# Fitting a minibinder to the β-sheet of a CopG family protein

An exposed β-sheet poses a mixed chemical problem: a binder has to cover greasy side chains without stranding the polar groups among them away from water. Here the sheet belonged to a CopG family ribbon-helix-helix protein, and the binder was a 72-residue miniprotein.

Target sequence: MPIVSLSFPDQMIKEMDQIQRSGGFAGRSELVRSAIRLLLEDSKEKNALSGHMNAIIVVTHDESNEAPITKLKHEFDDIVKTHIHNKISQSNCVELFLLEGDARKVGSMAHEFQKEDKLKSVKLVAID

Starting binder: KIIITIKKKKRRRRRRRRRRRRRRRITITVSSIEDLISVLYIQIRRLFPNLSIRKIIKVVIKVRIIIIKIAQ

Computed backbone of the complex, before any changes:
């Protein structure tokens, strides 16, 4: 087990010692390990989104392949708040879809775009 | 069994036109990455007014990185 040395502000050390005693931790190392585990679990729960969701879908495609985008946009019209189009070059058009709605439907929209072979890239960005 | 529905179709068309006007979808066409990022920031602030500016900037930076990687 490697030894790692960490420095903390004096006030934080006082707070750590208080939490260690009240939480029943055997020492500072056990407290720190527990805090790291908690942060890792919290990050996993945030990645498993459900209910209401705000998100951005970033789609890239060739200029000639706009038809699939128009079709899928109409299918998910109820969750699309804003659509921003940017032409970087004839081979690189970028579509940004600002979405608000049920997380399952947001995920379905991303999935349907990802299934389109004619699109270059599809990325989903969750908005906190 | 011929039913006259012209009035009903006309009423449905009027309601749909009014809803489309009120639900106006904003499609914004821009020509530069900087314009795209500026428009995105403005739209996120408008659509999600309860988000802190710090969170909006984080999201905008994530999108900018994605677009730059694609452009490479």
């Amino acid at each position: 087990m490697p030894i790692v040395s960490l420095s903390f502000p004096d006030q934080m050390i006082k707070e750590m010692d208080q939490i260690q005693r009240s939480g029943g931790f055997a020492g500072r190392s056990e407290l720190v390990r527990s805090a790291i585990r908690l942060l890792l679990e919290d990050s996993k729960e945030k990645n498993a989104l459900s209910g209401h969701m705000n998100a951005i879908i970033v789609v890239t495609h060739d200029e000639s392949n706009e038809a699939p985008i128009t079709k899928l946009k109409h299918e998910f019209d109820d969750i699309v708040k804003t659509h921003i189009h940017n032409k970087i070059s004839q081979s690189n058009c970028v579509e940004l879809f600002l979405l608000e709605g049920d997380a399952r439907k947001v995920g379905s929209m991303a999935h349907e775009f990802q299934k389109e072979d004619k699109l270059k890239s599809v990325k989903l960005v969750a908005i906190d | 069994k011929i039913i006259i529905t012209i009035k009903k179709k006309k009423r449905r068309r009027r309601r749909r036109r009014r809803r489309r006007r009120r639900r106006r979808r904003i499609t914004i066409t821009v020509s530069s990455i900087e314009d795209l990022i500026s428009v995105l920031y403005i739209q996120i602030r408008r659509l999600f007014p309860n988000l802190s500016i710090r969170k909006i900037i984080k999201v905008v930076i994530k999108v900018r990185i994605i677009i730059i990687k694609i452009a490479q």

Every structure and every effect on binding described here was computed rather than measured.

## Serine in place of Leu36 and Ile44

In the binder's second helix, Leu36 lay against the target's Ile84, Asn86 and Leu96, while Ile44 grazed its Ile56 and Leu98. With serine at both positions, the design was predicted to perform like the starting binder, which was retained.

Ser36 hydrogen-bonded to target Asn86 but gave up the hydrophobic contacts, and Ser44 only brushed target Leu98. Polar gains may have offset lost packing.

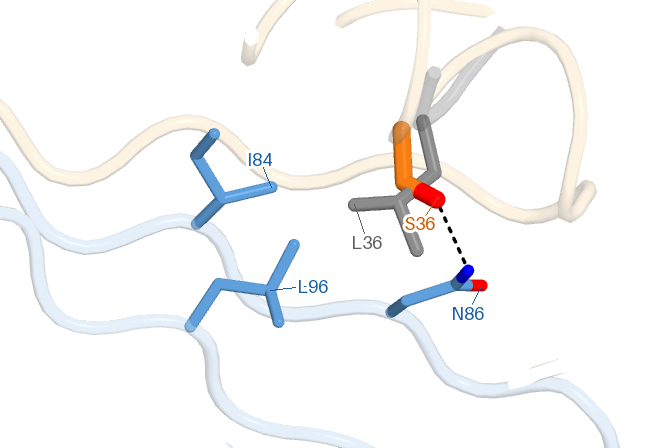
Serine in place of Leu36, with the old side chain gray, the new one orange and target Ile84, Asn86 and Leu96 blue. Dashes in these pictures mark polar contacts in a single prediction; the description keeps to bonds found in a majority of the models.

## Arginine in place of Lys55

Consider arginine in place of Lys55, a third-helix residue salt-bridged to target Asp128. It left predicted binding essentially unchanged and was dropped.

Arg55 hydrogen-bonded to the backbone of target Ile127 instead, apparently an even trade.

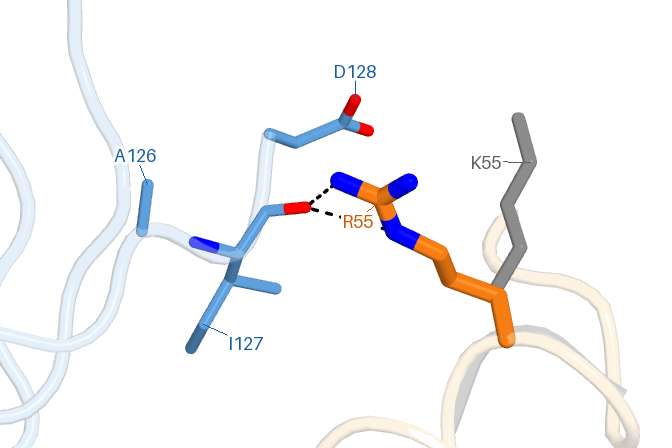
Arginine in place of Lys55, beside target Ala126, Ile127 and Asp128.

## Arginine in place of Leu40, leucine in place of Phe48

Leu40, in the second helix, covered target Ile56, Leu96 and Leu98; Phe48, in the following loop, met target Asn54, Glu100 and Ile127. Engineered into the starting binder, arginine at 40 and leucine at 48 greatly loosened predicted binding and were discarded.

No reliable pose emerged. Burying a charge in a hydrophobic patch was a plausible cause, but losing the aromatic ring could also have mattered.

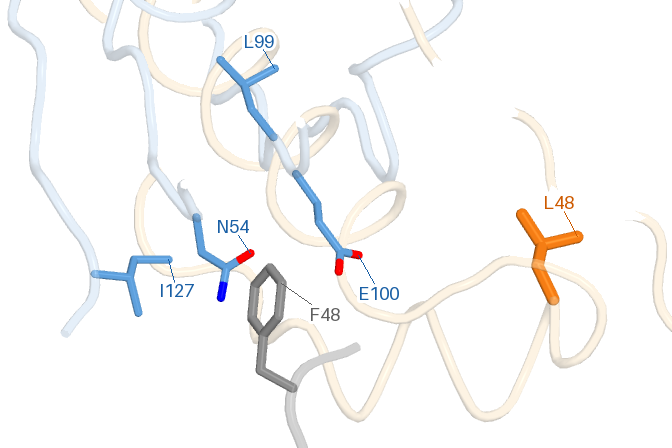
Leucine in place of Phe48, laid onto the earlier design's pose near target Asn54, Glu100 and Ile127.

## Alanine in place of Val30, valine in place of Ile66

The binder's loop residue Val30 skimmed target Asn86 and Lys87, and third-helix Ile66 rested on target Val58 and Lys123. Shortened to alanine and valine respectively, they gave a design computed to match the starting binder, so neither stayed.

Val66 kept both partners, suggesting that the extra carbon was dispensable. Ala30 remained marginal.

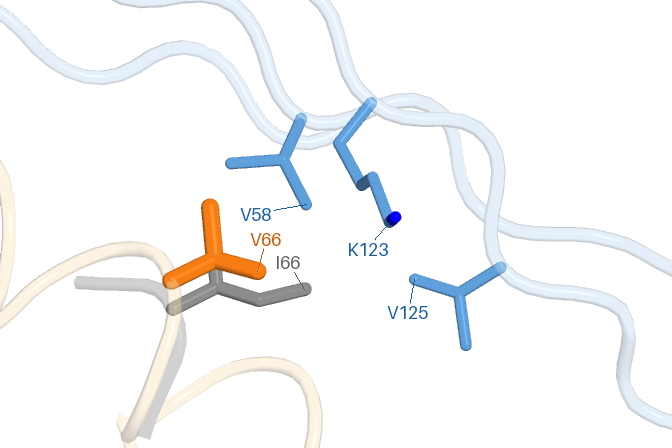
Valine in place of Ile66, with target Val58, Lys123 and Val125.

## Aspartate in place of Arg24, tryptophan in place of Phe48

Take next two loop mutations: aspartate in place of Arg24, which had no persistent target contact, and tryptophan in place of Phe48, which lay on target Asn54, Glu100 and Ile127. Together they helped predicted binding, and this became the best design so far.

Trp48 kept those partners, reached target Leu98 and hydrogen-bonded to target Asn54 and Glu100. An indole, broad but carrying a polar NH, probably suited this partly polar rim. Asp24 only grazed target Lys81, although nearby binder Ile26 gained a backbone hydrogen bond to that residue. Neither mutation was tested alone, so the credit could not be divided.

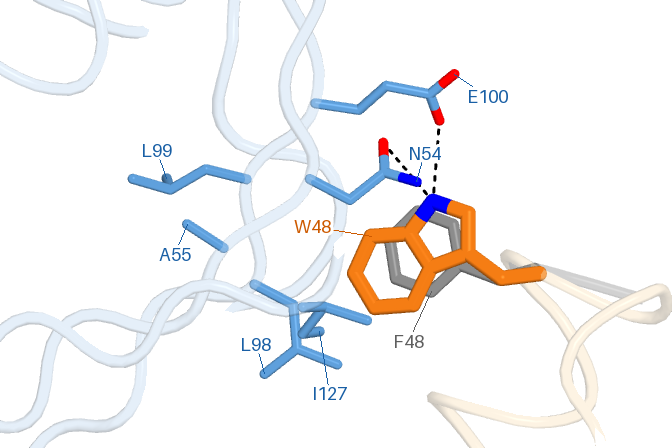
Tryptophan in place of Phe48, among target Asn54, Leu98, Glu100 and Ile127.

## Valine in place of Ile26

Ile26, on the binder's strand, paired through its backbone with target Lys81 and His83. Built into the best design so far, valine preserved modelled binding and was not adopted.

Val26 made the same bonds, presumably because they needed only a strand-friendly side chain.

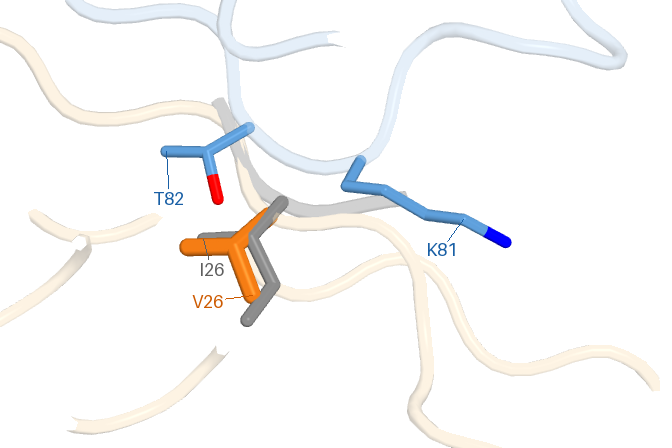
Valine in place of Ile26, beside target Lys81 and Thr82.

## Aspartate in place of Thr27

On the same strand, Thr27 hydrogen-bonded to target Lys73 and leaned on target His83. The aspartate design was predicted to perform like the best so far and was set aside.

Asp27 formed a salt bridge with that lysine but lost the histidine contact, and the changes may have cancelled.

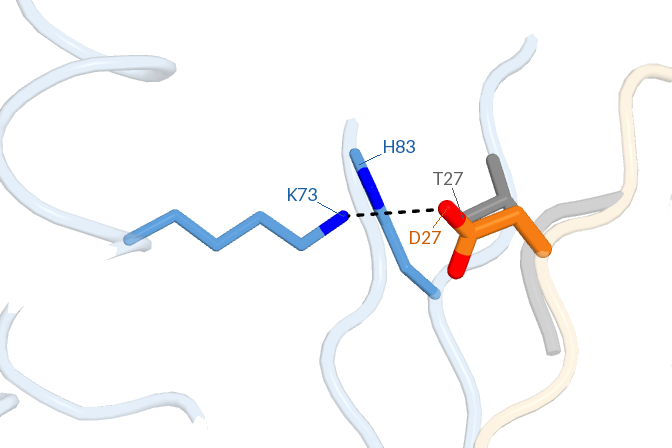
Aspartate in place of Thr27, with target Lys73 and His83.

## Tryptophan in place of Ile66

Now consider tryptophan in place of Ile66, over target Val58 and Lys123. It made no real difference to predicted binding and was not kept.

Trp66 additionally reached target Ser121 and Val122, but binder Val59 lost target Ile127, and binder Ile70 lost target Ser121. The bulk seemed merely to redistribute packing along the helix.

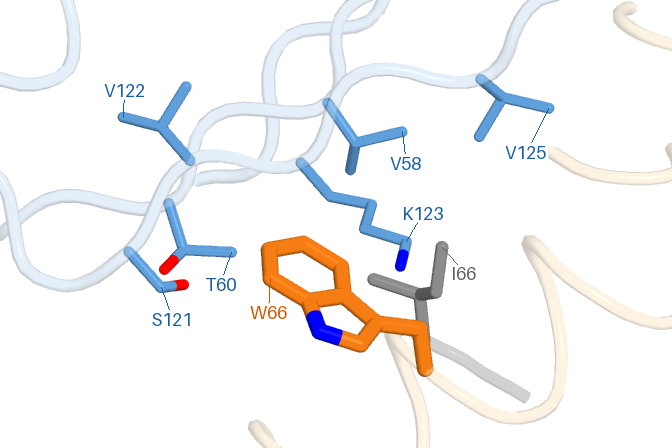
Tryptophan in place of Ile66, near target Val58, Ser121, Val122 and Lys123.

## Threonine in place of Ile28

The binder's strand residue Ile28 made backbone hydrogen bonds with target His83 and His85 and touched target Ile84. Introducing threonine maintained computed binding, and the best design so far stood.

The pose nevertheless changed. Thr28 had no lasting contact, while the binder's Lys1 and Ile3 paired with target Lys87 and His85. This alternative pairing may have compensated.

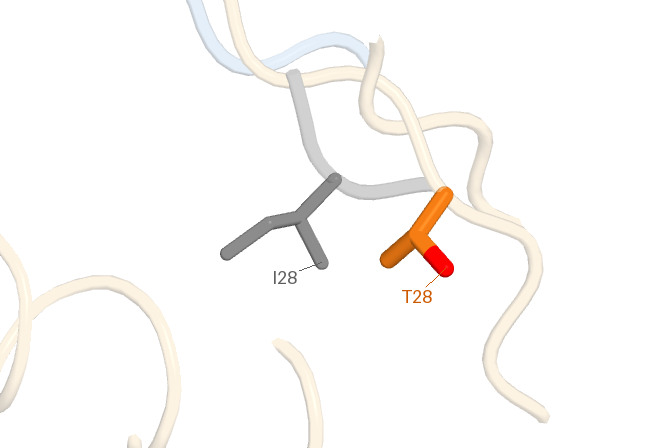
Threonine in place of Ile28, with the old binder laid onto the new pose and no target residue close enough to draw.

## Threonine in place of Ser32

Ser32, in a binder loop, just reached target Asn86. With threonine there, the design was modelled as level with the best so far and went no further.

Thr32 was equally peripheral, so its added methyl probably had little to cover.

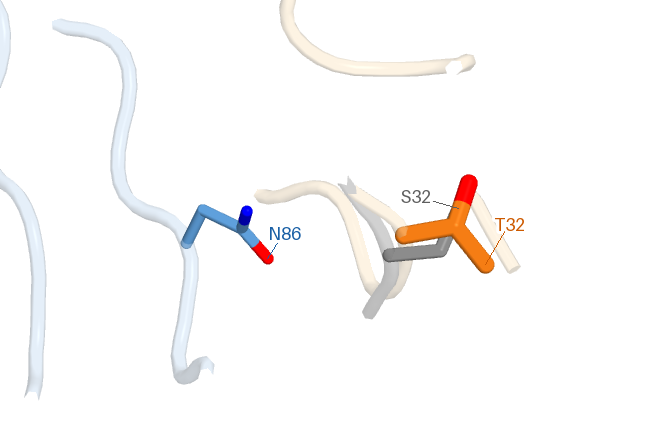
Threonine in place of Ser32, beside target Asn86.

## Leucine in place of Ser31

Turn to leucine in place of Ser31, a loop residue in glancing contact with target Asn86 and Lys87. Predicted binding hardly moved, and serine stayed.

Leu31 found no stable partner. The binder's N-terminus again paired with target His85 and Lys87, while binder Ile26 lost its backbone bonds, suggesting that the two arrangements were closely matched.

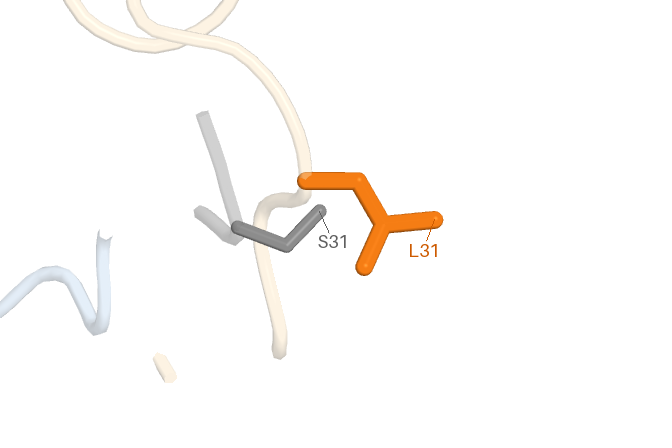
Leucine in place of Ser31, with the old binder laid onto the new pose and no target residue near enough to show.

## Glutamine in place of Leu36

Leu36 still sat against target Ile84, Asn86 and Leu96. Engineered into the best design so far, glutamine tightened predicted binding and was carried forward.

Gln36 kept that packing and extended it to target Val94. It also hydrogen-bonded to the target's Asn86 and to the backbone of its Ile84 and Val94. Glutamine was probably long enough to pack like leucine while delivering an amide to polar groups, whereas serine had offered a hydrogen bond without the reach.

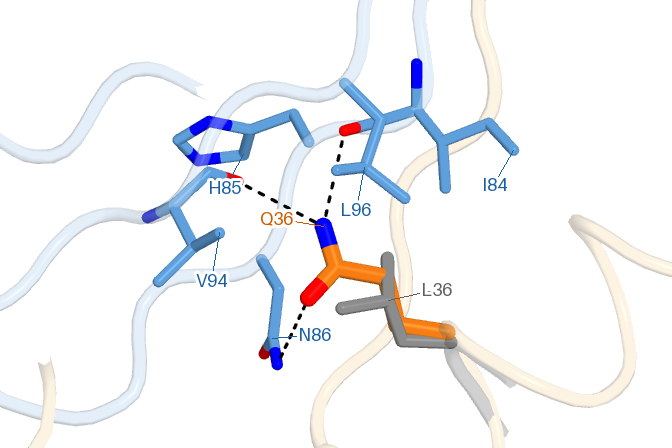
Glutamine in place of Leu36, among target Ile84, Asn86, Val94 and Leu96.

## Isoleucine in place of Val59

Val59, in the third helix, rested on target Ile127. The isoleucine design was predicted to equal the new best design and was not retained.

Ile59 touched the same residue, its extra carbon apparently adding little.

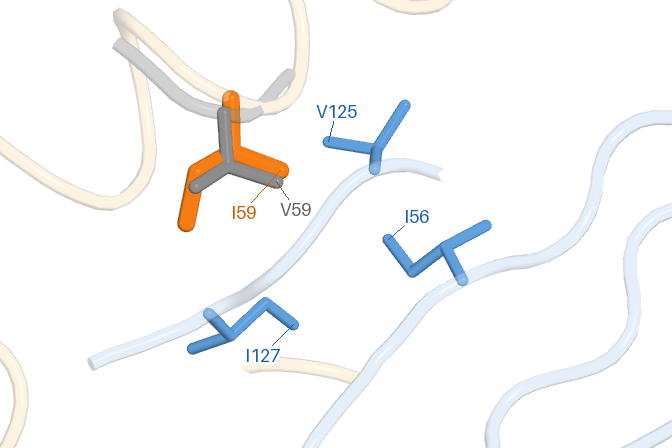
Isoleucine in place of Val59, with target Ile56, Val125 and Ile127.

## Valine in place of Ile26, alongside Gln36

Back on the strand, valine again replaced Ile26, still paired with target Lys81 and His83. It did not appreciably alter computed binding, and isoleucine remained.

The backbone bonds survived, again suggesting that the side chain mattered little to them.

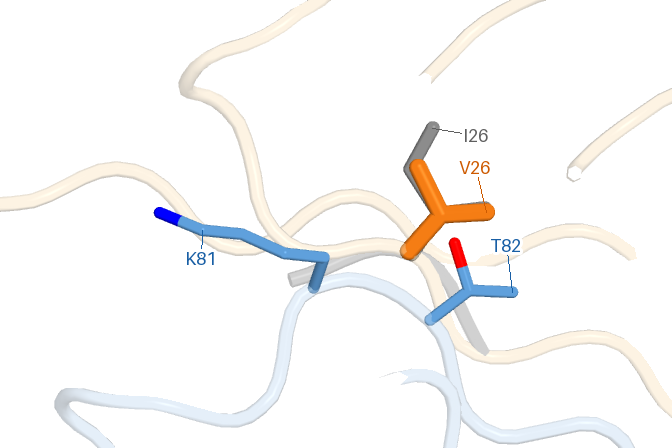
Valine in place of Ile26, near target Lys81 and Thr82.

## Valine in place of Ile28

Ile28 was backbone-bonded to target His83 and His85. Placed in the best design so far, valine preserved predicted binding and was passed over.

Unlike threonine, Val28 kept the pairing. Both are β-branched, so hydrophobicity may have helped hold this pose, although Gln36 was now present too.

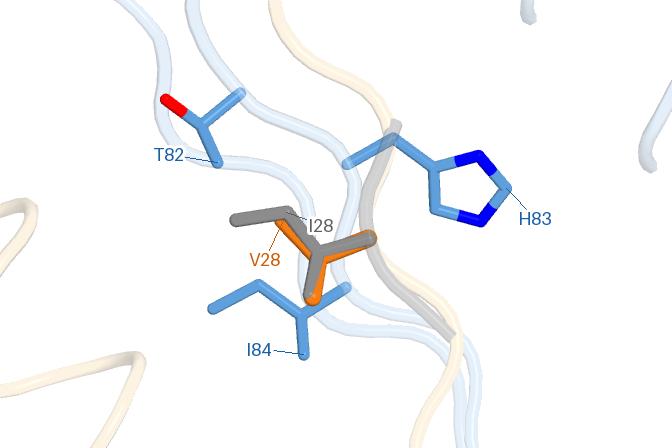
Valine in place of Ile28, beside target Thr82, His83 and Ile84.

## Leucine in place of Val59 and Val63

In the third helix, Val59 met target Ile127, and Val63 met target Ile56 and Leu96. With leucine at both, the design was predicted to perform like the best so far, which stayed.

Leu59 kept its partner, while Leu63 exchanged target Leu96 for Val125, seemingly shifting the packing without improving it.

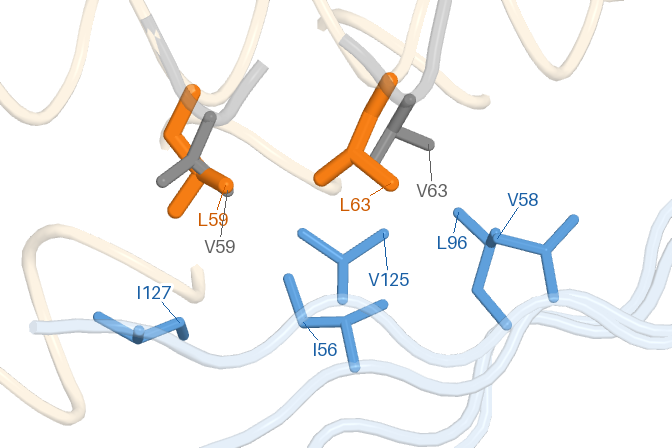
Leucine in place of Val59 and Val63, with target Ile56, Leu96, Val125 and Ile127.

## The design with Asp24, Gln36 and Trp48

The best design overall carried aspartate in place of Arg24, glutamine in place of Leu36 and tryptophan in place of Phe48. It was predicted to bind far better than the starting binder, with a confidently modelled interface.

Final binder: KIIITIKKKKRRRRRRRRRRRRRDRITITVSSIEDQISVLYIQIRRLWPNLSIRKIIKVVIKVRIIIIKIAQ

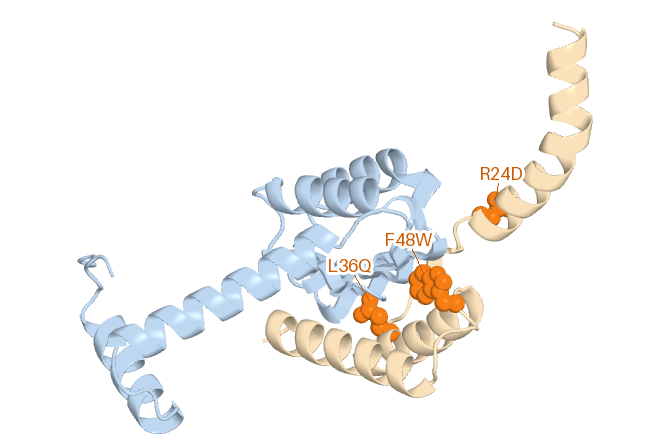
The final complex, with the target pale blue, the binder pale orange and the side chains that differ from the start as orange spheres.

## What this target wants

The predictions favored a hydrophobic centre with hydrogen-bonding side chains at its borders. Binder Val39, Leu40, Val63 and Ile67 covered the target's Ile56, Ile84, Val94, Leu96 and Leu98. Glutamine at binder position 36, both packing and hydrogen-bonding, gave the only gain traced to a single mutation. Tryptophan at 48 played a similar double role, though its apparent benefit was seen only alongside Asp24.

Binder residues 26 to 28 paired with the target's strand from Lys81 to His85, and isoleucine or valine served at 26 and 28. Extra bulk at 59, 63 or 66 brought no predicted gain. The combination to avoid was arginine at 40 with loss of the aromatic ring at 48.